# Designing a nanobody against a DUF6314 domain

The target is a DUF6314 domain-containing protein from Paracoccaceae.

Target sequence: MSGLGSLTALEGRWKMAREIVHDDGRRDVFQGESVFQRSGRRLVQDEAGVLTPARGGTPMKATRRYVWSVDGTRVDVAFGDMRPFHSVPLGVKAYETTYLCPPDRYQVSYDFKDFPEWSAVWQVEGPRKSYRMETRYSRISG

Starting nanobody: QVQLVESGGGLVQAGGSLRLSCAASGSISDSDSMGWYRQAPGKQRELVAAIFVFGMKIYADSVKGRFTLSRDNAKNTVYLQMNSLKPEDTAVYYCNVESDGDYWGQGTQVTVSS

Predicted structure:
Amino acid sequence: MSGLGSLTALEGRWKMAREIVHDDGRRDVFQGESVFQRSGRRLVQDEAGVLTPARGGTPMKATRRYVWSVDGTRVDVAFGDMRPFHSVPLGVKAYETTYLCPPDRYQVSYDFKDFPEWSAVWQVEGPRKSYRMETRYSRISG
Amino acid sequence: QVQLVESGGGLVQAGGSLRLSCAASGSISDSDSMGWYRQAPGKQRELVAAIFVFGMKIYADSVKGRFTLSRDNAKNTVYLQMNSLKPEDTAVYYCNVESDGDYWGQGTQVTVSS
Repeated sequence: MSGLGSLTALEGRWKMAREIVHDDGRRDVFQGESVFQRSGRRLVQDEAGVLTPARGGTPMKATRRYVWSVDGTRVDVAFGDMRPFHSVPLGVKAYETTYLCPPDRYQVSYDFKDFPEWSAVWQVEGPRKSYRMETRYSRISG
Repeated sequence: QVQLVESGGGLVQAGGSLRLSCAASGSISDSDSMGWYRQAPGKQRELVAAIFVFGMKIYADSVKGRFTLSRDNAKNTVYLQMNSLKPEDTAVYYCNVESDGDYWGQGTQVTVSS
């Protein structure tokens, strides 16, 4: 089975590369790692790395946490404080969903076609913001 | 429109801790940034810590490992826990929110004595 077949397939360390492209063409770049660790019935994703802002901005340490859980064939993704974010079905090669946080709209797309290499794209639209964030993941050997 | 209420500054000995709070009036989206900047006398204002895009937190290198940013969305409040304070952390700390505009608090003085 191609795609994400089980939540346990995410467990471990992942190299991350991310670009954030704003509507004025500015590009912020992030390089780092994502670690998925089991905590009971959940998988806690901690990402950490360095964000380099466009146009010569000072690089900064950046971190983020999500919590992943499974209910049958549905994977639920929550923020670090456990607020619901979105859900992804297991066993698909690609998936797109929308998270509404008025006045903003977040379109989240996953590409698992070449798993264990995979990517996520977040397209954010709102009255005062418009940007695209693409993150590519590759498993760290070991 | 967003109004910011800051609290928690003061005088503390080196090695001590303070917790800054910034409560925002109005709705704050997960994609809005909230954070803390500081300005010491004779220096430019610098970013200390912020929550950006999809809950991403960033920290200046000078505070990594000592300061922790957290957010309580039910209260529209962001907190900065400052541990292992050094005299170099002495500054006016400003809360910032970028939403439908760019909003700043009045600043709160943090003074770390040796």

Every structure and binding effect described here is computed, not measured, and may turn out to be wrong.

## CDR1 serine, with partners in CDR3 and CDR2

Problem: Residues are numbered sequentially along each chain, and the reference is always the best design so far, at first the starting nanobody. Its S31, in CDR1, hydrogen-bonds to the target's D104, Y106 and K129, and its backbone also bonds to Y106 and K129. D100, in CDR3, lies against the target's R128 and makes a backbone hydrogen bond to it. What happens with S31G and D100Y together?

Solution: The mutant is a poorer predicted binder, so the reference stays. The model gives no trustworthy placement for either new residue. Glycine has no hydroxyl to hydrogen-bond with, and tyrosine removes a negative charge beside R128. Either loss could contribute.

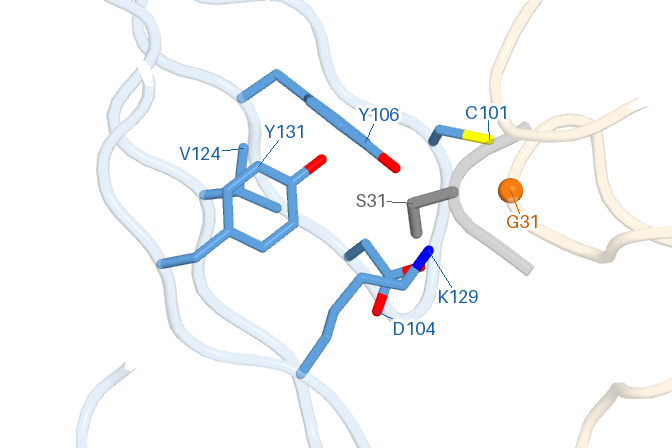
S31G in close-up, with the old side chain in gray, the new one in orange and target residues including D104, Y106 and K129 in blue. Throughout, dashed lines are the polar contacts of just the one model drawn; only those that persist from model to model count as bonds in the text.

Problem: S31N keeps a polar side chain at position 31 but makes it larger. It comes with M56V in CDR2, where M56 packs against the target's A62 and R64. Can the interface take both?

Solution: The predicted effect is negative, and neither change is kept. With no dependable pose, there are no new contacts to read. Asparagine may be too bulky for the serine's place, and valine is shorter than methionine, but the pair can't be separated.

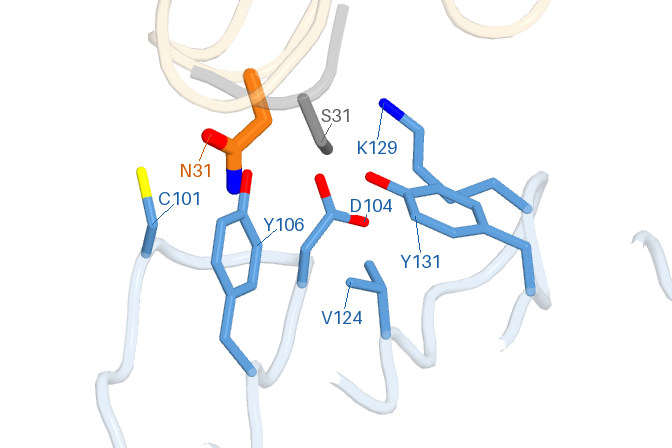
S31N laid onto the earlier design's pose, near the target's D104, Y106 and K129.

## The hydrophobic centre of CDR2

Problem: F54 sits among the target's F85, Y106 and W122, and its backbone hydrogen-bonds to Y66. Nearby, I58 rests on M60 and A62. The next mutant combines F54Y, which adds a hydroxyl to the ring, with I58M, which swaps a branched side chain for a flexible one. Does the pair help?

Solution: The modelled interaction gets weaker, and the reference is unchanged. Neither new side chain is placed with confidence. One possible reason is that tyrosine brings a polar group into mostly greasy, aromatic surroundings, though I58M may share the blame.

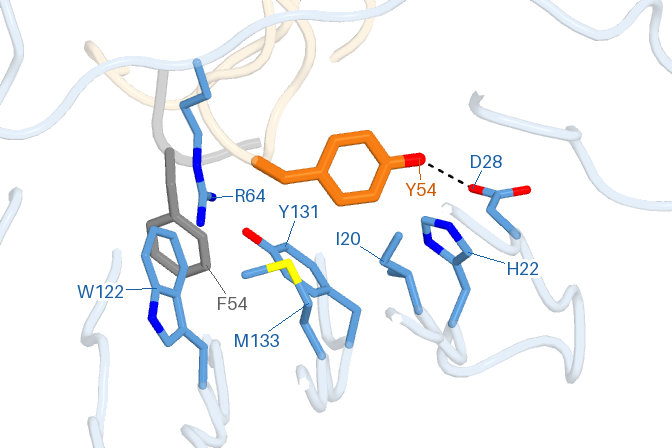
F54Y in close-up, with target residues including W122, Y131 and M133.

## The CDR3 tip

Problem: S99 and D100 each make a backbone hydrogen bond to the target's R128, and D100 also packs against it. S99D with D100S moves the negative charge back by one residue. Does its exact position matter?

Solution: This mutant is predicted to diminish binding, and it is set aside. The model doesn't settle on a reliable arrangement, so the contacts can't explain the result. At most, it hints that an acid at 99 doesn't replace one at 100.

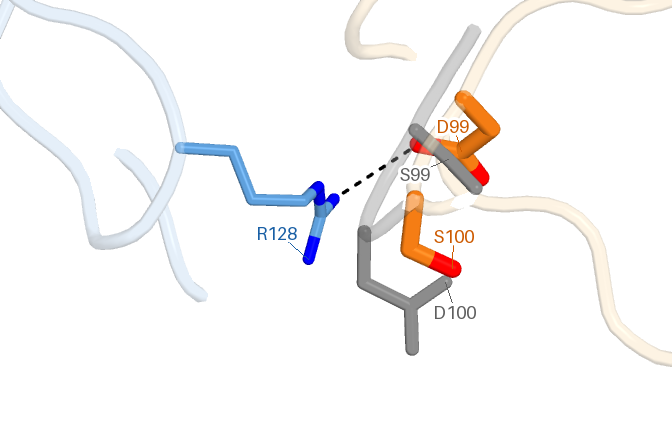
S99D and D100S in close-up beside the target's R128.

## CDR1 meets CDR2

Problem: S29, near the start of CDR1, hydrogen-bonds to the target's D104. S29A removes the hydroxyl that makes this bond possible. What is the bond worth?

Solution: The mutant is a far better predicted binder and becomes the new reference. A29 itself only grazes C101 and P102. Elsewhere, D30 gains a backbone hydrogen bond to Y106, S31 packs on D104 and F52 reaches L51, while S31 loses its hydrogen bond to K129 and F54 its contact with F85. Perhaps a small apolar residue suits this spot better, but the contacts don't account for so large a gain.

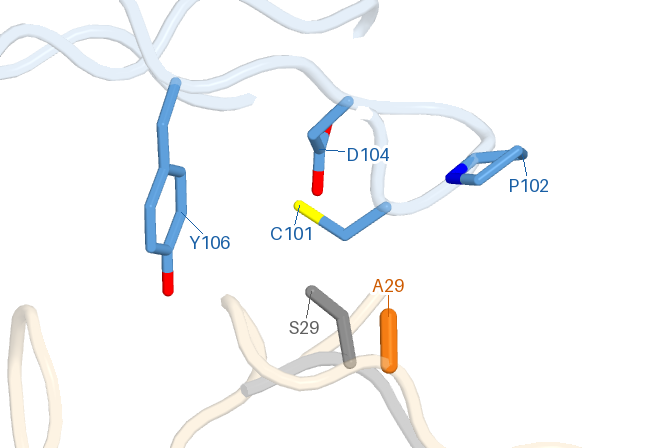
S29A in close-up, with the target's C101, P102, D104 and Y106.

Problem: D32 forms a salt bridge with the target's K129, although D104, another acid, is close by. In CDR2, F52 packs on L51. Is there room for D32Q and F52M?

Solution: Predicted binding drops sharply, so both original residues remain. No firm pose emerges. Glutamine is neutral and can't form the salt bridge with K129, a likely part of the cost, but F52M changes at the same time.

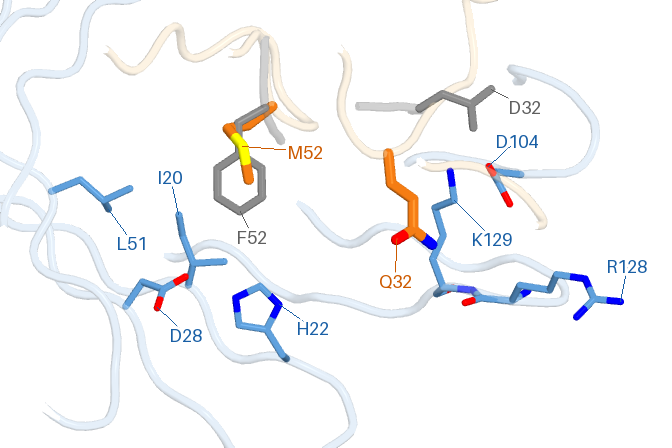
D32Q and F52M laid onto the earlier design's pose, near the target's L51, D104 and K129.

Problem: D30 has a salt bridge with the target's R83, a hydrogen bond to Y99 and a backbone hydrogen bond to Y106. F54 now spreads over Y106, W122, Q123, V124, Y131 and M133, with its backbone still bonded to Y66. What do D30R, a reversal of charge, and F54L, a smaller apolar side chain, do together?

Solution: The pair is predicted to boost binding by a large margin, and both changes carry forward. R30 packs on P102 and P103. L54 keeps the backbone bond to Y66 and nestles against F85, Y106 and W122. S31 and V53 each lose a contact. Leucine may simply fit this space better, but this mutant alone can't divide the credit, and giving up a salt bridge makes the gain harder to explain.

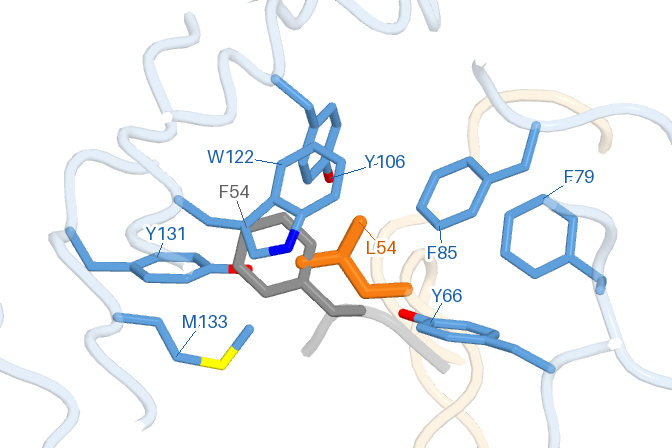
F54L in close-up, among target residues including Y66, F85, Y106 and W122.

## The CDR2 turn

Problem: G55 has no side chain and only brushes the target's T63, R64 and F79. Would G55D, which adds an acid here, find something to hold?

Solution: The predicted effect is neutral, and the reference keeps its glycine. D55 does pack on F79, but a charged group has little to gain from an apolar ring, which may be why the extra contact doesn't pay.

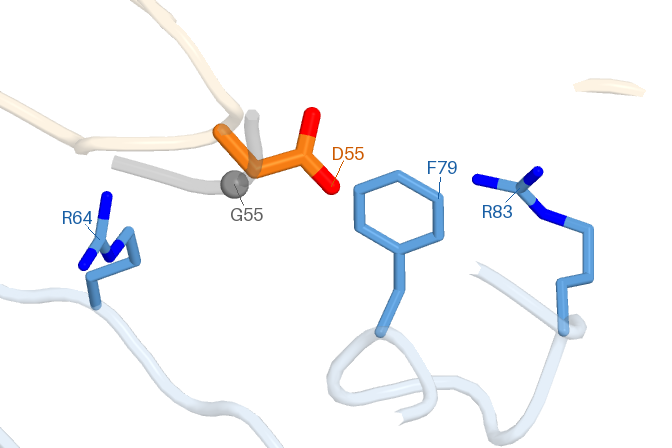
G55D in close-up, with the target's R64, F79 and R83.

Problem: The same G55D now comes with M56L. In the reference, M56 packs on the target's A62. Does leucine do the same job?

Solution: The modelled interaction gets much weaker, so neither change is adopted. L56 lies on R64 instead of A62, and D100 loses its backbone bond to R128, even as L54 gains F79 and Y99. Since G55D alone is close to neutral, suspicion falls on M56L, perhaps because leucine's shape differs from that of the longer methionine.

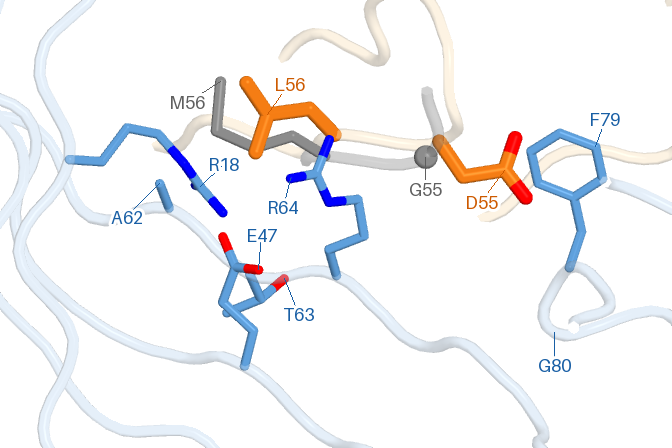
G55D and M56L in close-up, near target residues including A62, R64 and F79.

Problem: L54 sits against F85, Y106 and W122, with its backbone bonded to Y66. L54N is similar in size but polar. Does polarity matter here?

Solution: It appears to, as this is a far poorer predicted binder, and L54 stays. The new residue has no dependable placement. Asparagine is poorly suited to apolar, aromatic neighbours, which is a plausible cause.

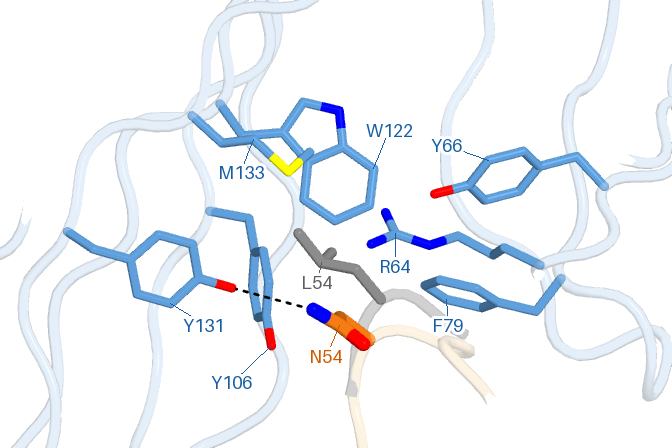
L54N in close-up, with target residues including Y66, Y106 and W122.

Problem: M56Q tests the neighbouring position alone, exchanging the side chain on A62 for one of similar length that is polar. Is length enough?

Solution: Predicted binding falls steeply, and M56 is retained. Q56 finds no steady partner, the whole pose shifts, and the backbone bonds from L54 to Y66 and from D100 to R128 disappear. Glutamine's polarity probably makes it a poor match for A62.

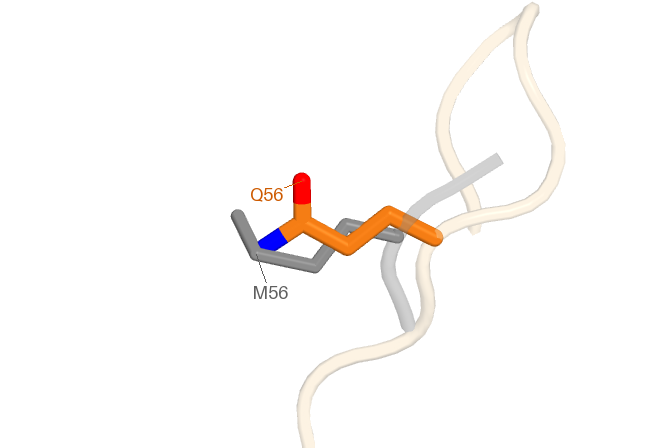
M56Q with the old binder laid onto the new pose, where no target residue is close enough to be drawn.

## CDR1 and CDR2 revisited

Problem: A29 grazes the target's C101, and V53 packs on Y106. The next mutant joins A29T, which restores a hydroxyl and adds bulk, to V53P, which brings in a rigid residue. How do they fare together?

Solution: The predicted effect is positive, a plain gain, and both changes enter the reference. T29 packs on P103, and P53 keeps the contact with Y106. S31 picks up C101, D104 and a hydrogen bond to Y106, while D100 loses its backbone bond to R128. Proline's rigidity may steady the loop, but the two changes are never separated.

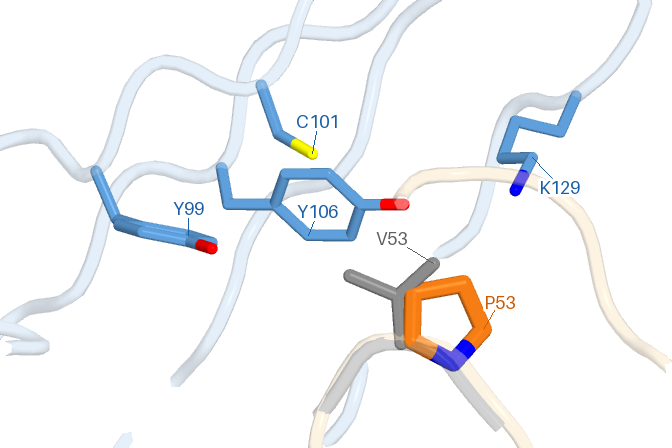
V53P in close-up, with the target's Y99, C101, Y106 and K129.

Problem: L54F puts the original aromatic ring back where L54 meets F85, Y106 and W122. Does phenylalanine suit the updated loops?

Solution: The mutant is a much poorer predicted binder, and leucine stays. Yet F54 touches more of the target: F79, F85, Y99, Y106 and W122. R30 even gains a salt bridge with D81. Lost are the backbone bond to Y66 and P53's contact with Y106. The larger ring may crowd its surroundings, so more contacts need not mean a better fit.

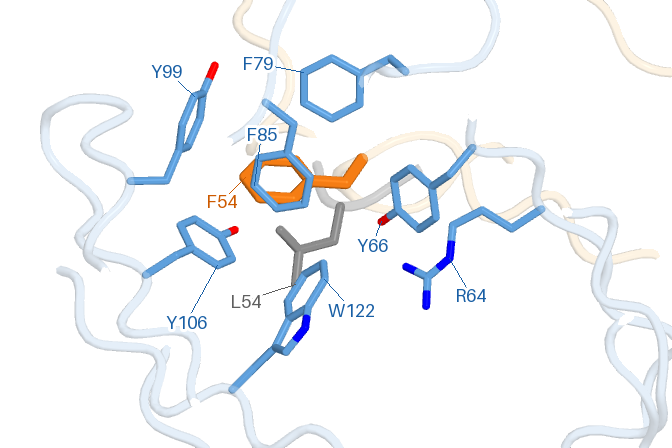
L54F in close-up, with target residues including F79, F85, Y99 and W122.

Problem: L54F returns alongside R30S. R30 lies near the target's R83, a like charge that serine would remove. Does that relief change the picture?

Solution: Binding is again predicted to be far weaker, and the reference holds. The pose is too uncertain to interpret. Because L54F alone is also strongly negative, this mutant says little about R30.

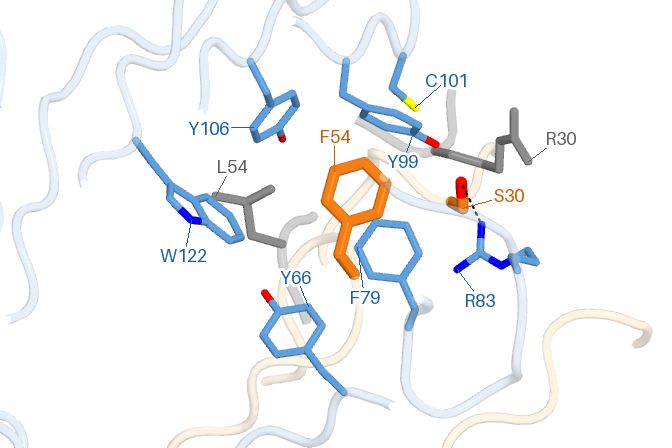
R30S and L54F in close-up, near target residues including R83, Y106 and W122.

## The edge of CDR2

Problem: G55 still only brushes T63, R64 and F79. Does G55D behave differently now that T29 and P53 are in place?

Solution: Predicted binding is about level, so G55 remains. D55 has the same marginal contacts. R30 gains F79 and a salt bridge with D81, and T29 gains C101, but P53, L54 and M56 each lose a contact. These shifts may offset one another.

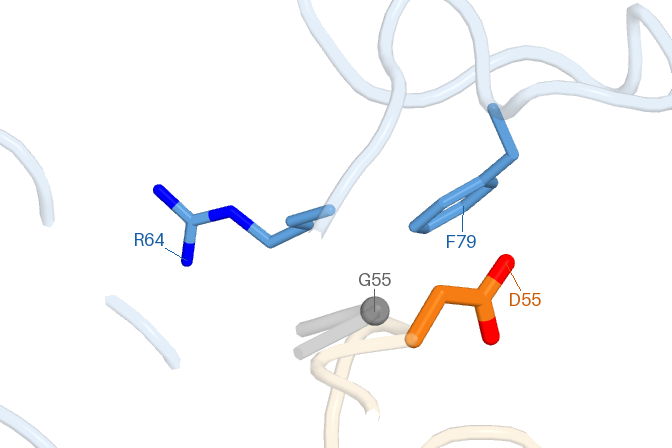
G55D in close-up, with the target's R64 and F79.

Problem: K57 pairs with the target's T63, backbone to backbone. K57H changes the side chain's shape and charge. Does the pairing depend on lysine?

Solution: Apparently not: the predicted effect is negligible, and K57 stays. H57 keeps the same pairing, which is reasonable for a bond that doesn't use the side chain.

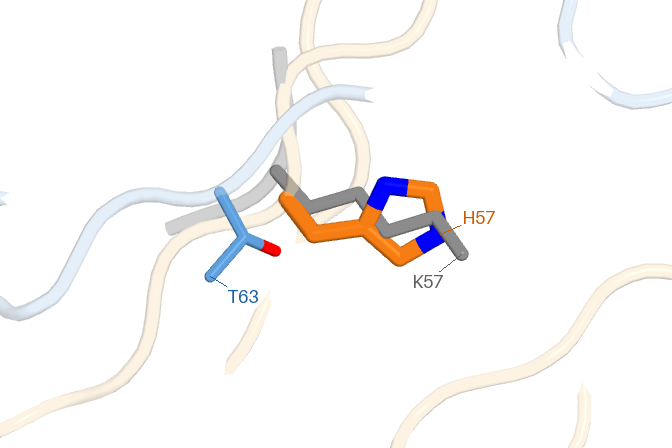
K57H in close-up beside the target's T63.

## The final complex

The best predicted binder is the reference carrying S29T, D30R, V53P and F54L relative to the start, and its modelled interaction is far stronger than the starting design's.

Final nanobody: QVQLVESGGGLVQAGGSLRLSCAASGSITRSDSMGWYRQAPGKQRELVAAIFPLGMKIYADSVKGRFTLSRDNAKNTVYLQMNSLKPEDTAVYYCNVESDGDYWGQGTQVTVSS

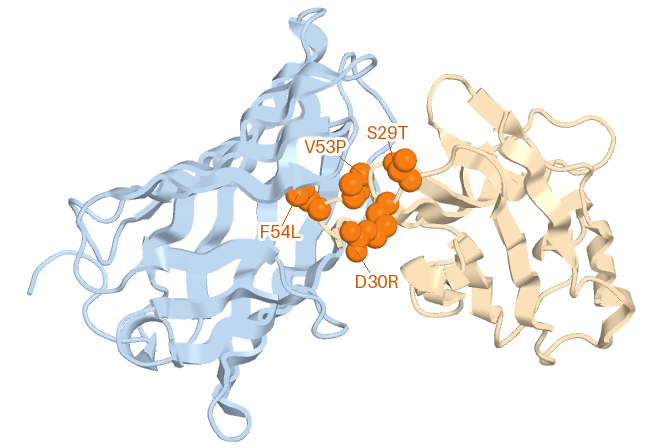
The whole final complex, with the target in pale blue, the binder in pale orange and the changed side chains as orange spheres.

## What this target wants from a binder

The predictions favor a mid-sized, apolar side chain at position 54, facing the target's F85, Y106 and W122. Leucine serves best; asparagine alone and phenylalanine alone in the later design are both strongly negative, and tyrosine fails in a pair. Position 56 favors methionine against A62. Glutamine is clearly poor there, while valine and leucine appear only in losing pairs.

In CDR1, keep S31, a small polar residue facing D104, Y106 and K129; glycine and asparagine both do poorly, though always with a partner change. Position 29 accepts alanine, and threonine in a winning pair. R30 and P53 also arrive in winning pairs, so their own shares are unknown. Keeping D32 opposite K129, F52 near L51, and S99 and D100 beside R128 is the cautious choice, since changing them in pairs hurts.

Positions 55 and 57 look tolerant, and offer little to gain from the changes tried. Above all, avoid polar groups in the apolar centre of CDR2, and don't judge a change by how many contacts it adds.